Scientist: The target is an archaeal dCTP deaminase: MSSTHLEAFLKPSSSHPTEMALSDSEITGAIKTGQFHIVPRNPKLNPAGIDLRADRSLVLRPGQQRLVATIERVELSERFLGILHIRSSLAREGIVASLALVDPGFRGQLTVSLHNAGDRLVSLRKGERFIQLSLLRLGMPATHAYVGKYQNSRGVVKSRRKK

The starting binder is: PTLEERIQALERVHIAVLNGLADADENPGSISDEQVQGLKDAHEAIRPTLNIMLAELEEEERRQ

Here is the predicted structure of the unmutated complex.
């Protein structure tokens, strides 16, 4: 075996997949190839995420918790994991979001739990962007796509935990 | 009506104002710019009033 063959095997490569989170262009590409689907189409893209909008108006008293859904319906292939983060303006007003991962293979609108940890009332307008979705590429596609209780969620879906 | 009931009524008005603004956002021109500004003004007036009433409600609950 020549040293050239061994060196090629051992050299790190800039083409080696090291990226985890999708950039705006990668999100656009994932939409075009059907690896990620979102309705309505043409979401507001950030450099590494997608802004999602509240499906209803709501008011949160200090200490109050409310559920809200996204207007957007998303569908993730087995190659992606979704991570959600509240917009910084809402966080600065004292809103804490309780967020689950968006599993590979999930389809539906997302339900988000909002809690007002501040000392003043906070309001959210229907259609207001309030959460950002980032997509993380899995090294290998998940072998078991999401088939859980919240598949095909429409609007707010309350807890379906068995008692 | 109790203080709680008055707060709830004003919260319903607040929600209606937010929905009016949301509808105007989705349907540009459905109401005049002056009407939109009126909704914005109402939104800005209601929030501090609700915060005052909520602080009073908290004080009432401490006395119980």
């Amino acid at each position: 075996m020549s040293s050239t063959h061994l060196e090629a095997f051992l050299k790190p490569s800039s083409s080696h997949p090291t990226e985890m989170a999708l950039s705006d262009s990668e999100i656009t590409g994932a939409i075009k190839t059907g690896q990620f689907h979102i309705v309505p189409r043409n979401p507001k893209l950030n450099p590494a995420g997608i802004d999602l909008r509240a499906d209803r108006s709501l008011v949160l008293r200090p200490g109050q918790q409310r559920l809200v859904a996204t207007i957007e319906r998303v569908e993730l292939s087995e190659r992606f994991l979704g991570i959600l983060h509240i917009r910084s303006s809402l966080a600065r007003e004292g809103i804490v979001a309780s967020l689950a991962l968006v599993d590979p293979g999930f389809r539906g609108q997302l339900t988000v739990s909002l809690h007002n940890a501040g000392d003043r009332l906070v309001s959210l307008r229907k259609g207001e962007r309030f959460i950002q979705l980032s997509l993380l590429r899995l090294g290998m596609p998940a072998t078991h796509a999401y088939v859980g209780k919240y598949q095909n969620s429409r609007g707010v879906v309350k807890s379906r935990r068995k008692k | 009506p109790t203080l709680e009931e008055r707060i709830q009524a004003l919260e319903r008005v607040h929600i209606a104002v937010l929905n009016g603004l949301a509808d105007a956002d989705e349907n540009p021109g459905s109401i005049s710019d002056e009407q939109v500004q009126g909704l914005k003004d109402a939104h800005e007036a209601i929030r501090p009033t609700l915060n005052i009433m909520l602080a009073e409600l908290e004080e009432e609950e401490r006395r119980q």

Colleague: Every structure and binding effect here is computed by prediction, not measured.

Scientist: Should I7E/Q8D/E11W/L21D be considered a gain-of-binding design?

Colleague: No, it is predicted to lose binding heavily against the starting design, our incumbent. On the binder's first helix, E11 forms a salt bridge with target R61, I7 and Q8 graze that arginine, and L21 rests against target R125. The variant has no reliable placement. Removing E11's charge while adding one at hydrophobic L21 may outweigh any benefit from new acids near R61.

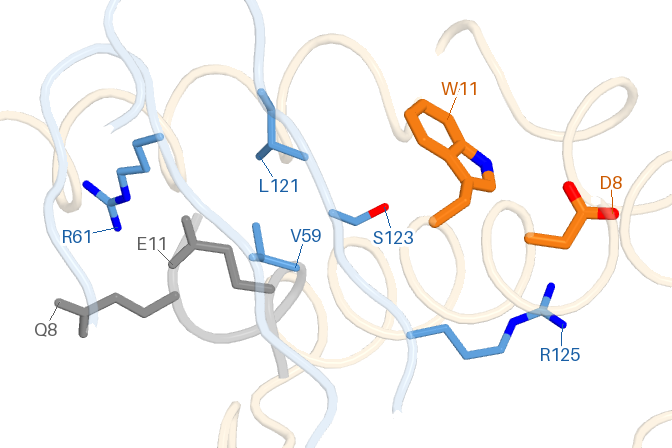
E11W and Q8D are overlaid on the earlier pose near target V59 and R61, with old side chains gray, new ones orange and target residues blue. The close-ups each come from a single predicted structure, whose polar contacts are dashed; the description keeps to bonds found in a majority of the models.

Scientist: True or false: R12E/K40E and the incumbent bind about equally?

Colleague: True, they are predicted to be about equal, so the incumbent stays. Binder R12 and K40, on the first and second helices respectively, make no lasting target contact. After the charge reversals, E12 still makes none and E40 only brushes target R125, apparently too lightly to matter.

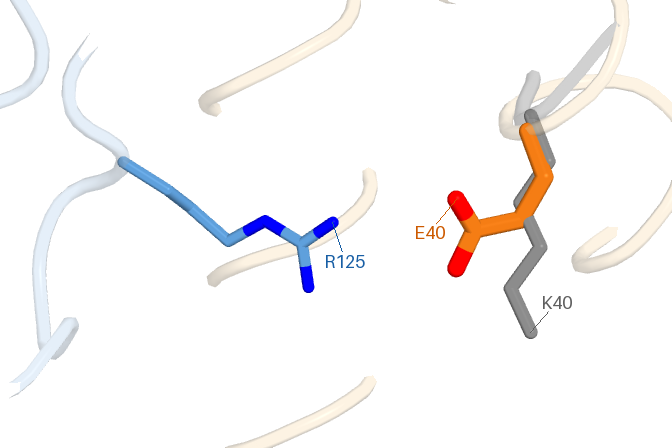
K40E is shown with target R125.

Scientist: Is E4A/E11D/I15L/D25K better, worse or the same for binding?

Colleague: Far worse in the prediction, with no dependable pose. In the incumbent, binder E4 and E11 pair with target R61, D25 pairs with target R125, and I15 lies across target S57, L58 and V59. The mutations remove one acid, shorten another, reverse the third and reshape that hydrophobic contact, so the charge match probably suffers at both ends of the helix.

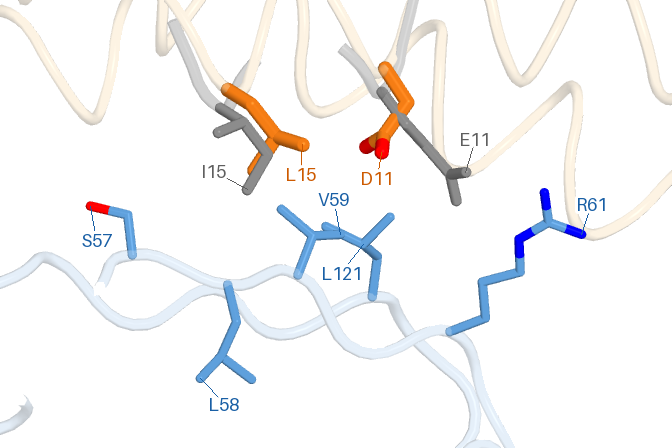
I15L and E11D are overlaid on the earlier pose beside target S57, L58, V59 and R61.

Scientist: Would E4Q/I15M/L18A/L57F be preferred over the incumbent?

Colleague: No, the incumbent is predicted to bind far better, and the variant's position is uncertain. Binder I15 and L18 normally cover target S57, and alanine would leave much less cover. Glutamine also removes E4's charge opposite target R61, which the binder's own L57 only skims. Any of these changes could contribute.

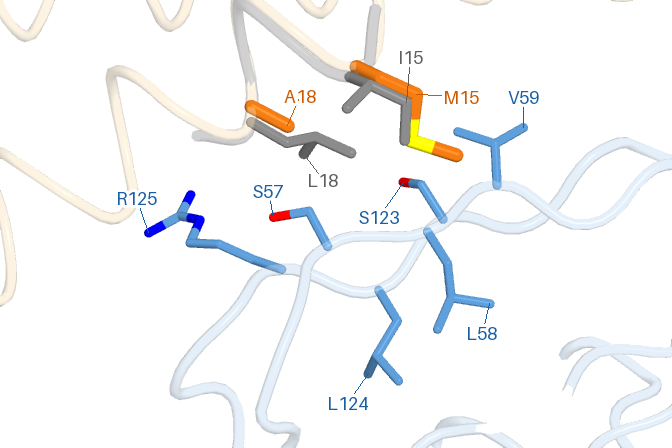
I15M and L18A are overlaid on the earlier pose near target S57, L58 and V59.

Scientist: Does E4D/I7M/R47F/L54M leave affinity intact?

Colleague: No, predicted affinity plainly drops. Binder D4 keeps the salt bridge to target R61, and M7 now leans on target R61 and L121. On the second helix, F47 trades arginine's hydrogen bond to the target L121 backbone for contact with L121 and V122. Binder M54 moves from target R61 and L121 to P62, while binder N51 shifts its packing from target R120 to L121. The new nonpolar contacts seemingly fail to repay those lost.

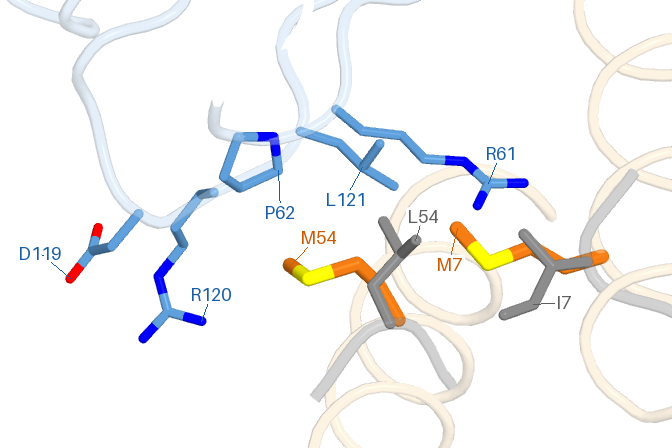
L54M and I7M are shown with target R61, P62 and L121.

Scientist: Does L18Q/N19S/A22W/N51W count as a gain of binding?

Colleague: No, a large loss is predicted, without a trustworthy pose. In the incumbent, binder L18 touches target S57 and N19 hydrogen-bonds to it. Binder A22 fits against target R125 and K126, and N51 touches target R120 while bonding to the L121 backbone. Tryptophans could crowd both sites, and the other mutations may loosen the hold on S57.

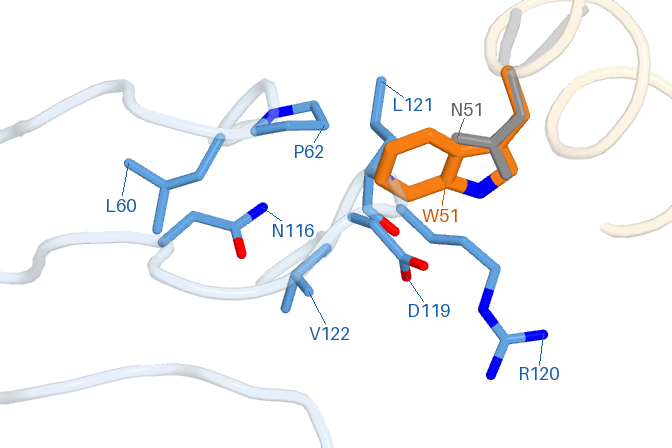
N51W is overlaid on the earlier pose near target R120 and L121.

Scientist: I claim E4M/I7M/N51E/L54A binds about as well as the incumbent. True or false?

Colleague: False; it is predicted to bind far worse. Binder E51 retains the bond to the target L121 backbone and adds packing there and a salt bridge to target R120. Binder M7 meets target R61, and L18 reaches target S123. However, M4 gives up the bridge to target R61, A54 no longer reaches target L121, and binder I15 slips off target S57 and V59. An added salt bridge need not mean a better interface.

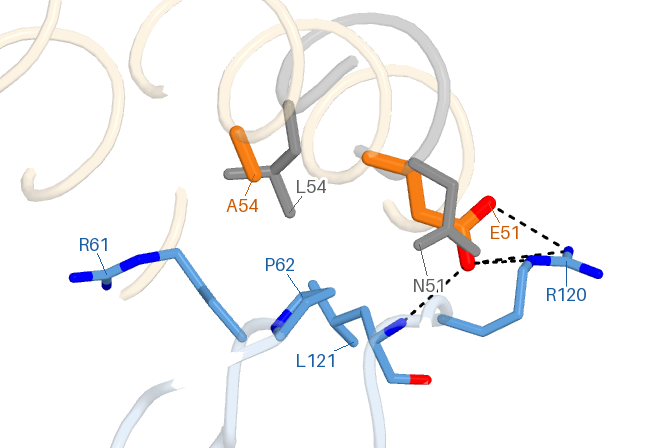
N51E and L54A are shown with target R61, R120 and L121.

Scientist: How does I7Y/N19S compare: better, worse or the same?

Colleague: Far worse, by prediction, and it cannot be placed with confidence. Binder I7 sits at the fringe of target R61, where tyrosine may be too bulky. Serine may be too short to reproduce binder N19's hydrogen bond to target S57. Both designs containing N19S fare badly, but neither isolates it.

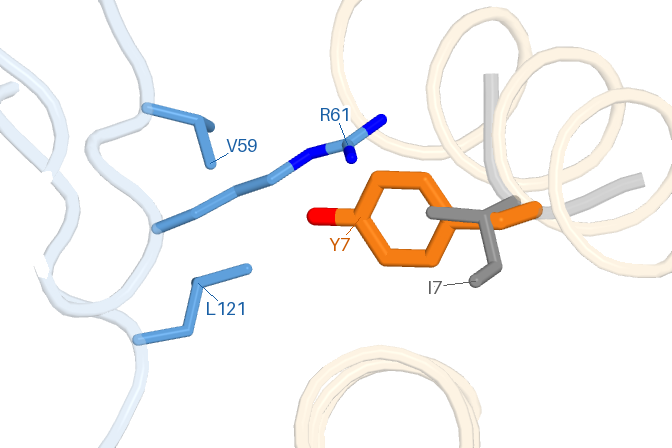
I7Y is overlaid on the earlier pose near target V59, R61 and L121.

Scientist: Would E4W/R47F be preferred for engaging the target?

Colleague: No, the incumbent's predicted binding is far stronger, and the variant finds no settled pose. Aromatic side chains cannot reproduce binder E4's salt bridge to target R61 or binder R47's hydrogen bond to the target L121 backbone. An earlier design with F47 does keep a pose, so that mutation does not always prevent docking.

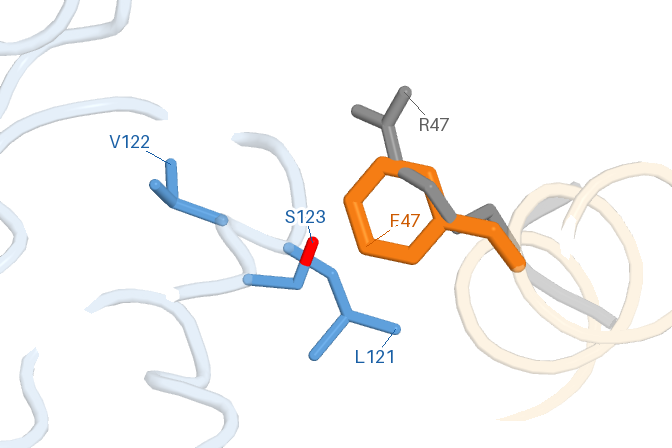
R47F is shown with target L121, V122 and S123.

Scientist: Is affinity preserved with N19H/D25N?

Colleague: No, predicted affinity falls sharply, and no clear binding arrangement emerges. Asparagine keeps binder D25's approximate shape but lacks the charge for its salt bridge to target R125. Histidine alters the size and geometry of binder N19's link to target S57. Staying polar is apparently not enough for this pair.

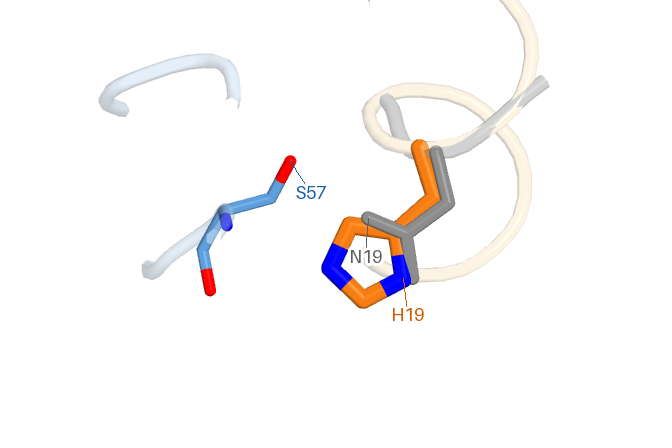
N19H is overlaid on the earlier pose beside target S57.

Scientist: Should we call E4F/D25V a gain-of-binding design?

Colleague: No, it is predicted to lose a great deal, and its docking is unresolved. Binder E4 and D25 pair with target R61 and R125 from opposite ends of the first helix. Hydrophobic replacements offer those arginines no countercharge, which plausibly unmoors the helix.

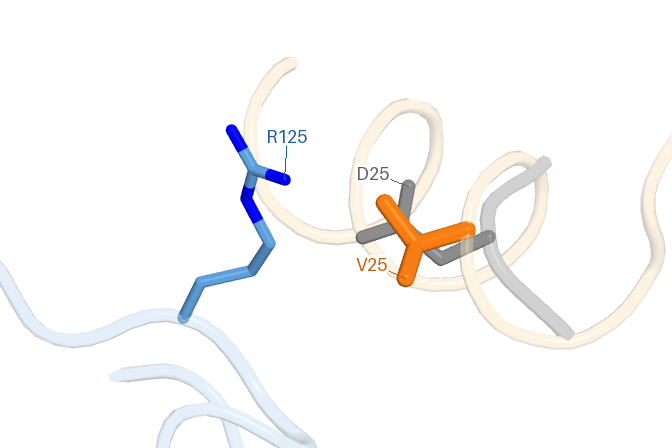
D25V is overlaid on the earlier pose beside target R125.

Scientist: True or false: L18F/A22L binds about as well as the incumbent?

Colleague: False; predicted binding is far worse, with no convincing pose. Binder L18 sits against target S57, and A22, a helical turn away, against target R125 and K126. A rigid ring and a larger branched side chain together may hold the helix away from the surface.

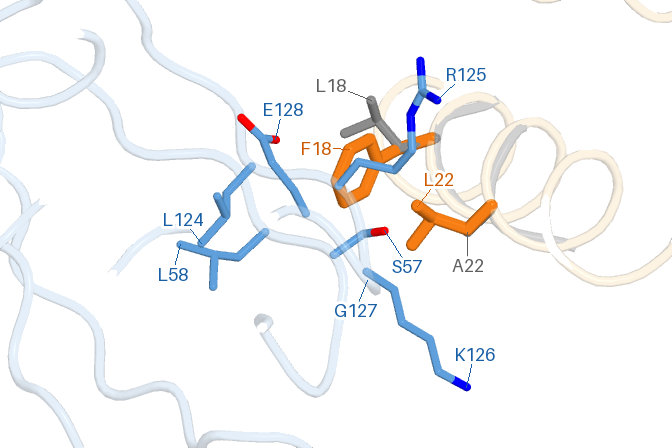
L18F and A22L are overlaid on the earlier pose near target S57, R125 and K126.

Scientist: Is Q8E/H14L/N19D/K40E better, worse or the same?

Colleague: Better in predicted binding, so it becomes the incumbent with all four mutations. Binder L14 keeps histidine's contact with target V59, a natural hydrophobic partner. D19 preserves the hydrogen bond to target S57, E8 still just grazes target R61, and E40 forms a salt bridge with target R125. Elsewhere, binder E11 gains contact with target V59 as I15 loses it, L18 reaches target S123, and H43 hydrogen-bonds to that serine. Added negative charge may suit this basic patch, but no single mutation earns the credit; K40E also appears in the neutral R12E/K40E design.

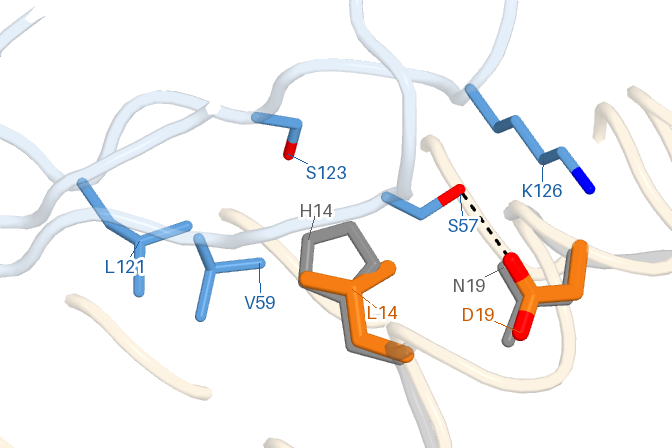
H14L and N19D are shown with target S57, V59 and K126.

Scientist: Would E11N/L18T be preferred over this incumbent?

Colleague: No, the incumbent is expected to bind far better, and the variant lacks a reliable pose. Binder E11 lies against target V59 while pairing with target R61, and L18 spans target S57 and S123. Both replacements are shorter, and asparagine is uncharged, so they probably cannot maintain those contacts.

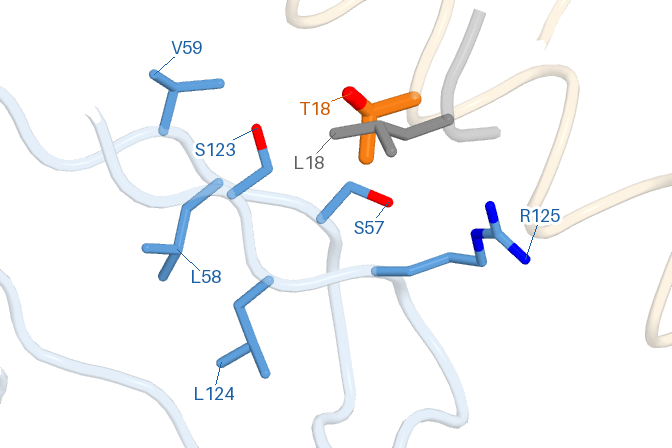
L18T is shown with target S57, S123 and R125.

Scientist: Does D19Y/L54Q leave affinity intact?

Colleague: No, computed affinity drops steeply, and the placement is uncertain. Tyrosine may not fit where compact binder D19 bonds to target S57. Binder L54 nestles against target R61 and L121, and polar glutamine is presumably a poorer partner for that leucine.

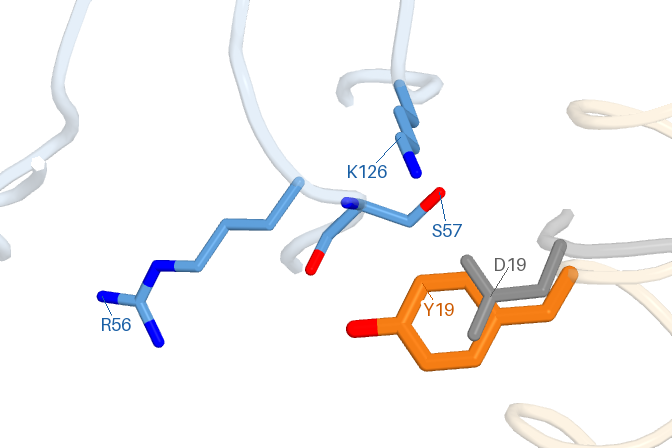
D19Y is overlaid on the earlier pose near target S57 and K126.

Scientist: Is I7L/L21Y/L50N/N51Y a gain-of-binding design?

Colleague: No, a heavy loss is predicted, with no secure pose. Binder L50 covers target L121 while N51 bonds to its backbone, so making the first polar and the second bulky could spoil both interactions. Tyrosine also enlarges binder L21 against target R125, whereas I7L is a mild change at the edge of target R61.

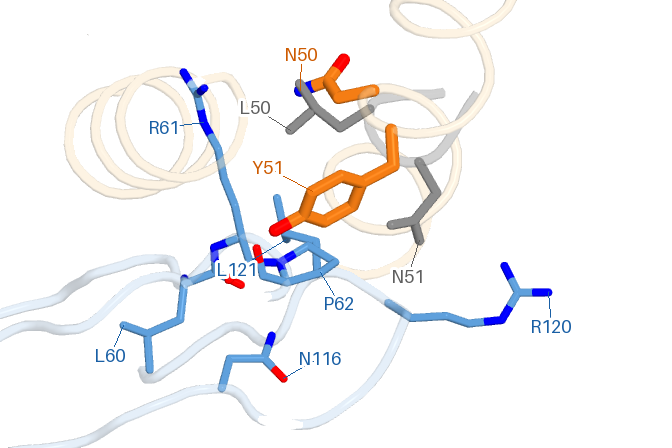
N51Y and L50N are overlaid on the earlier pose near target R120 and L121.

Scientist: I claim L21F/D25A/L50K/L57M and the incumbent bind about equally. True or false?

Colleague: False; it is predicted to bind far worse and has no well-defined position. Target R125 would lose binder D25's charge and face a ring in place of binder L21. Lysine at binder position 50 puts a positive charge beside hydrophobic target L121, on an already basic surface. Binder L57 scarcely meets target R61, making its mutation a less obvious suspect.

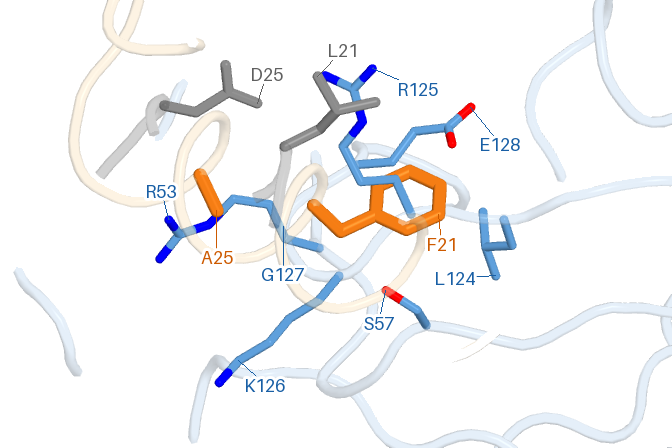
D25A and L21F are overlaid on the earlier pose near target R125 and K126.

Scientist: Is L18M/R47I better, worse or the same as the incumbent?

Colleague: Better in predicted binding, and both mutations carry forward. Binder M18 keeps leucine's contacts with target S57 and S123 and extends to target R125, perhaps because its flexible chain can follow the surface. Binder R47 only brushes target L121 and S123 in the incumbent, and I47 does likewise, so removing a positive charge may help at little cost. The mutations' shares cannot be separated. The gain comes despite binder E40 losing its salt bridge to target R125.

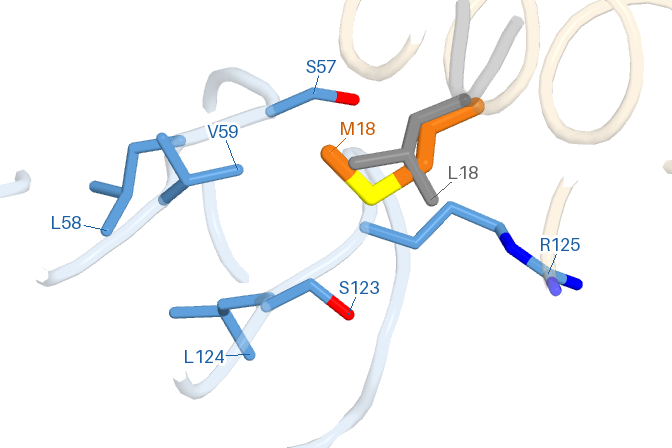
L18M is shown with target S57, S123 and R125.

Scientist: Which design is best overall?

Colleague: The one carrying Q8E/H14L/L18M/N19D/K40E/R47I, with a confidently modelled interface and better predicted binding than the start: PTLEERIEALERVLIAVMDGLADADENPGSISDEQVQGLEDAHEAIIPTLNIMLAELEEEERRQ

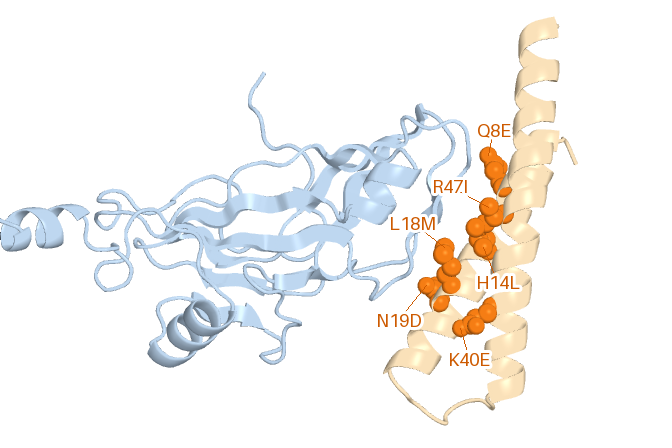
The final complex shows the target in pale blue, the binder in pale orange and side chains that differ from the start as orange spheres.

Scientist: What does this target want from a binder?

Colleague: The predictions favor acids at binder E11 and D25, facing target R61 and R125, with hydrophobic side chains between them: L14 on target V59, flexible M18 across target S57, S123 and R125, and L21 on R125. Small A22 suits the space by target R125 and K126, and compact D19 hydrogen-bonds to target S57. On the binder's second helix, they favor H43 bonding to target S123, L50 and L54 against target L121, and N51 bonding to its backbone. The salt bridges from binder E4 and E40 are not steady features of the final interface.

They disfavor removing or shortening the acids at 11 and 25, bulky replacements at binder positions 19, 21, 22 and 51, a short or aromatic residue at 18, and polar replacements for the leucines at 50 and 54. Because every design changes several residues, these preferences are inferred from combinations.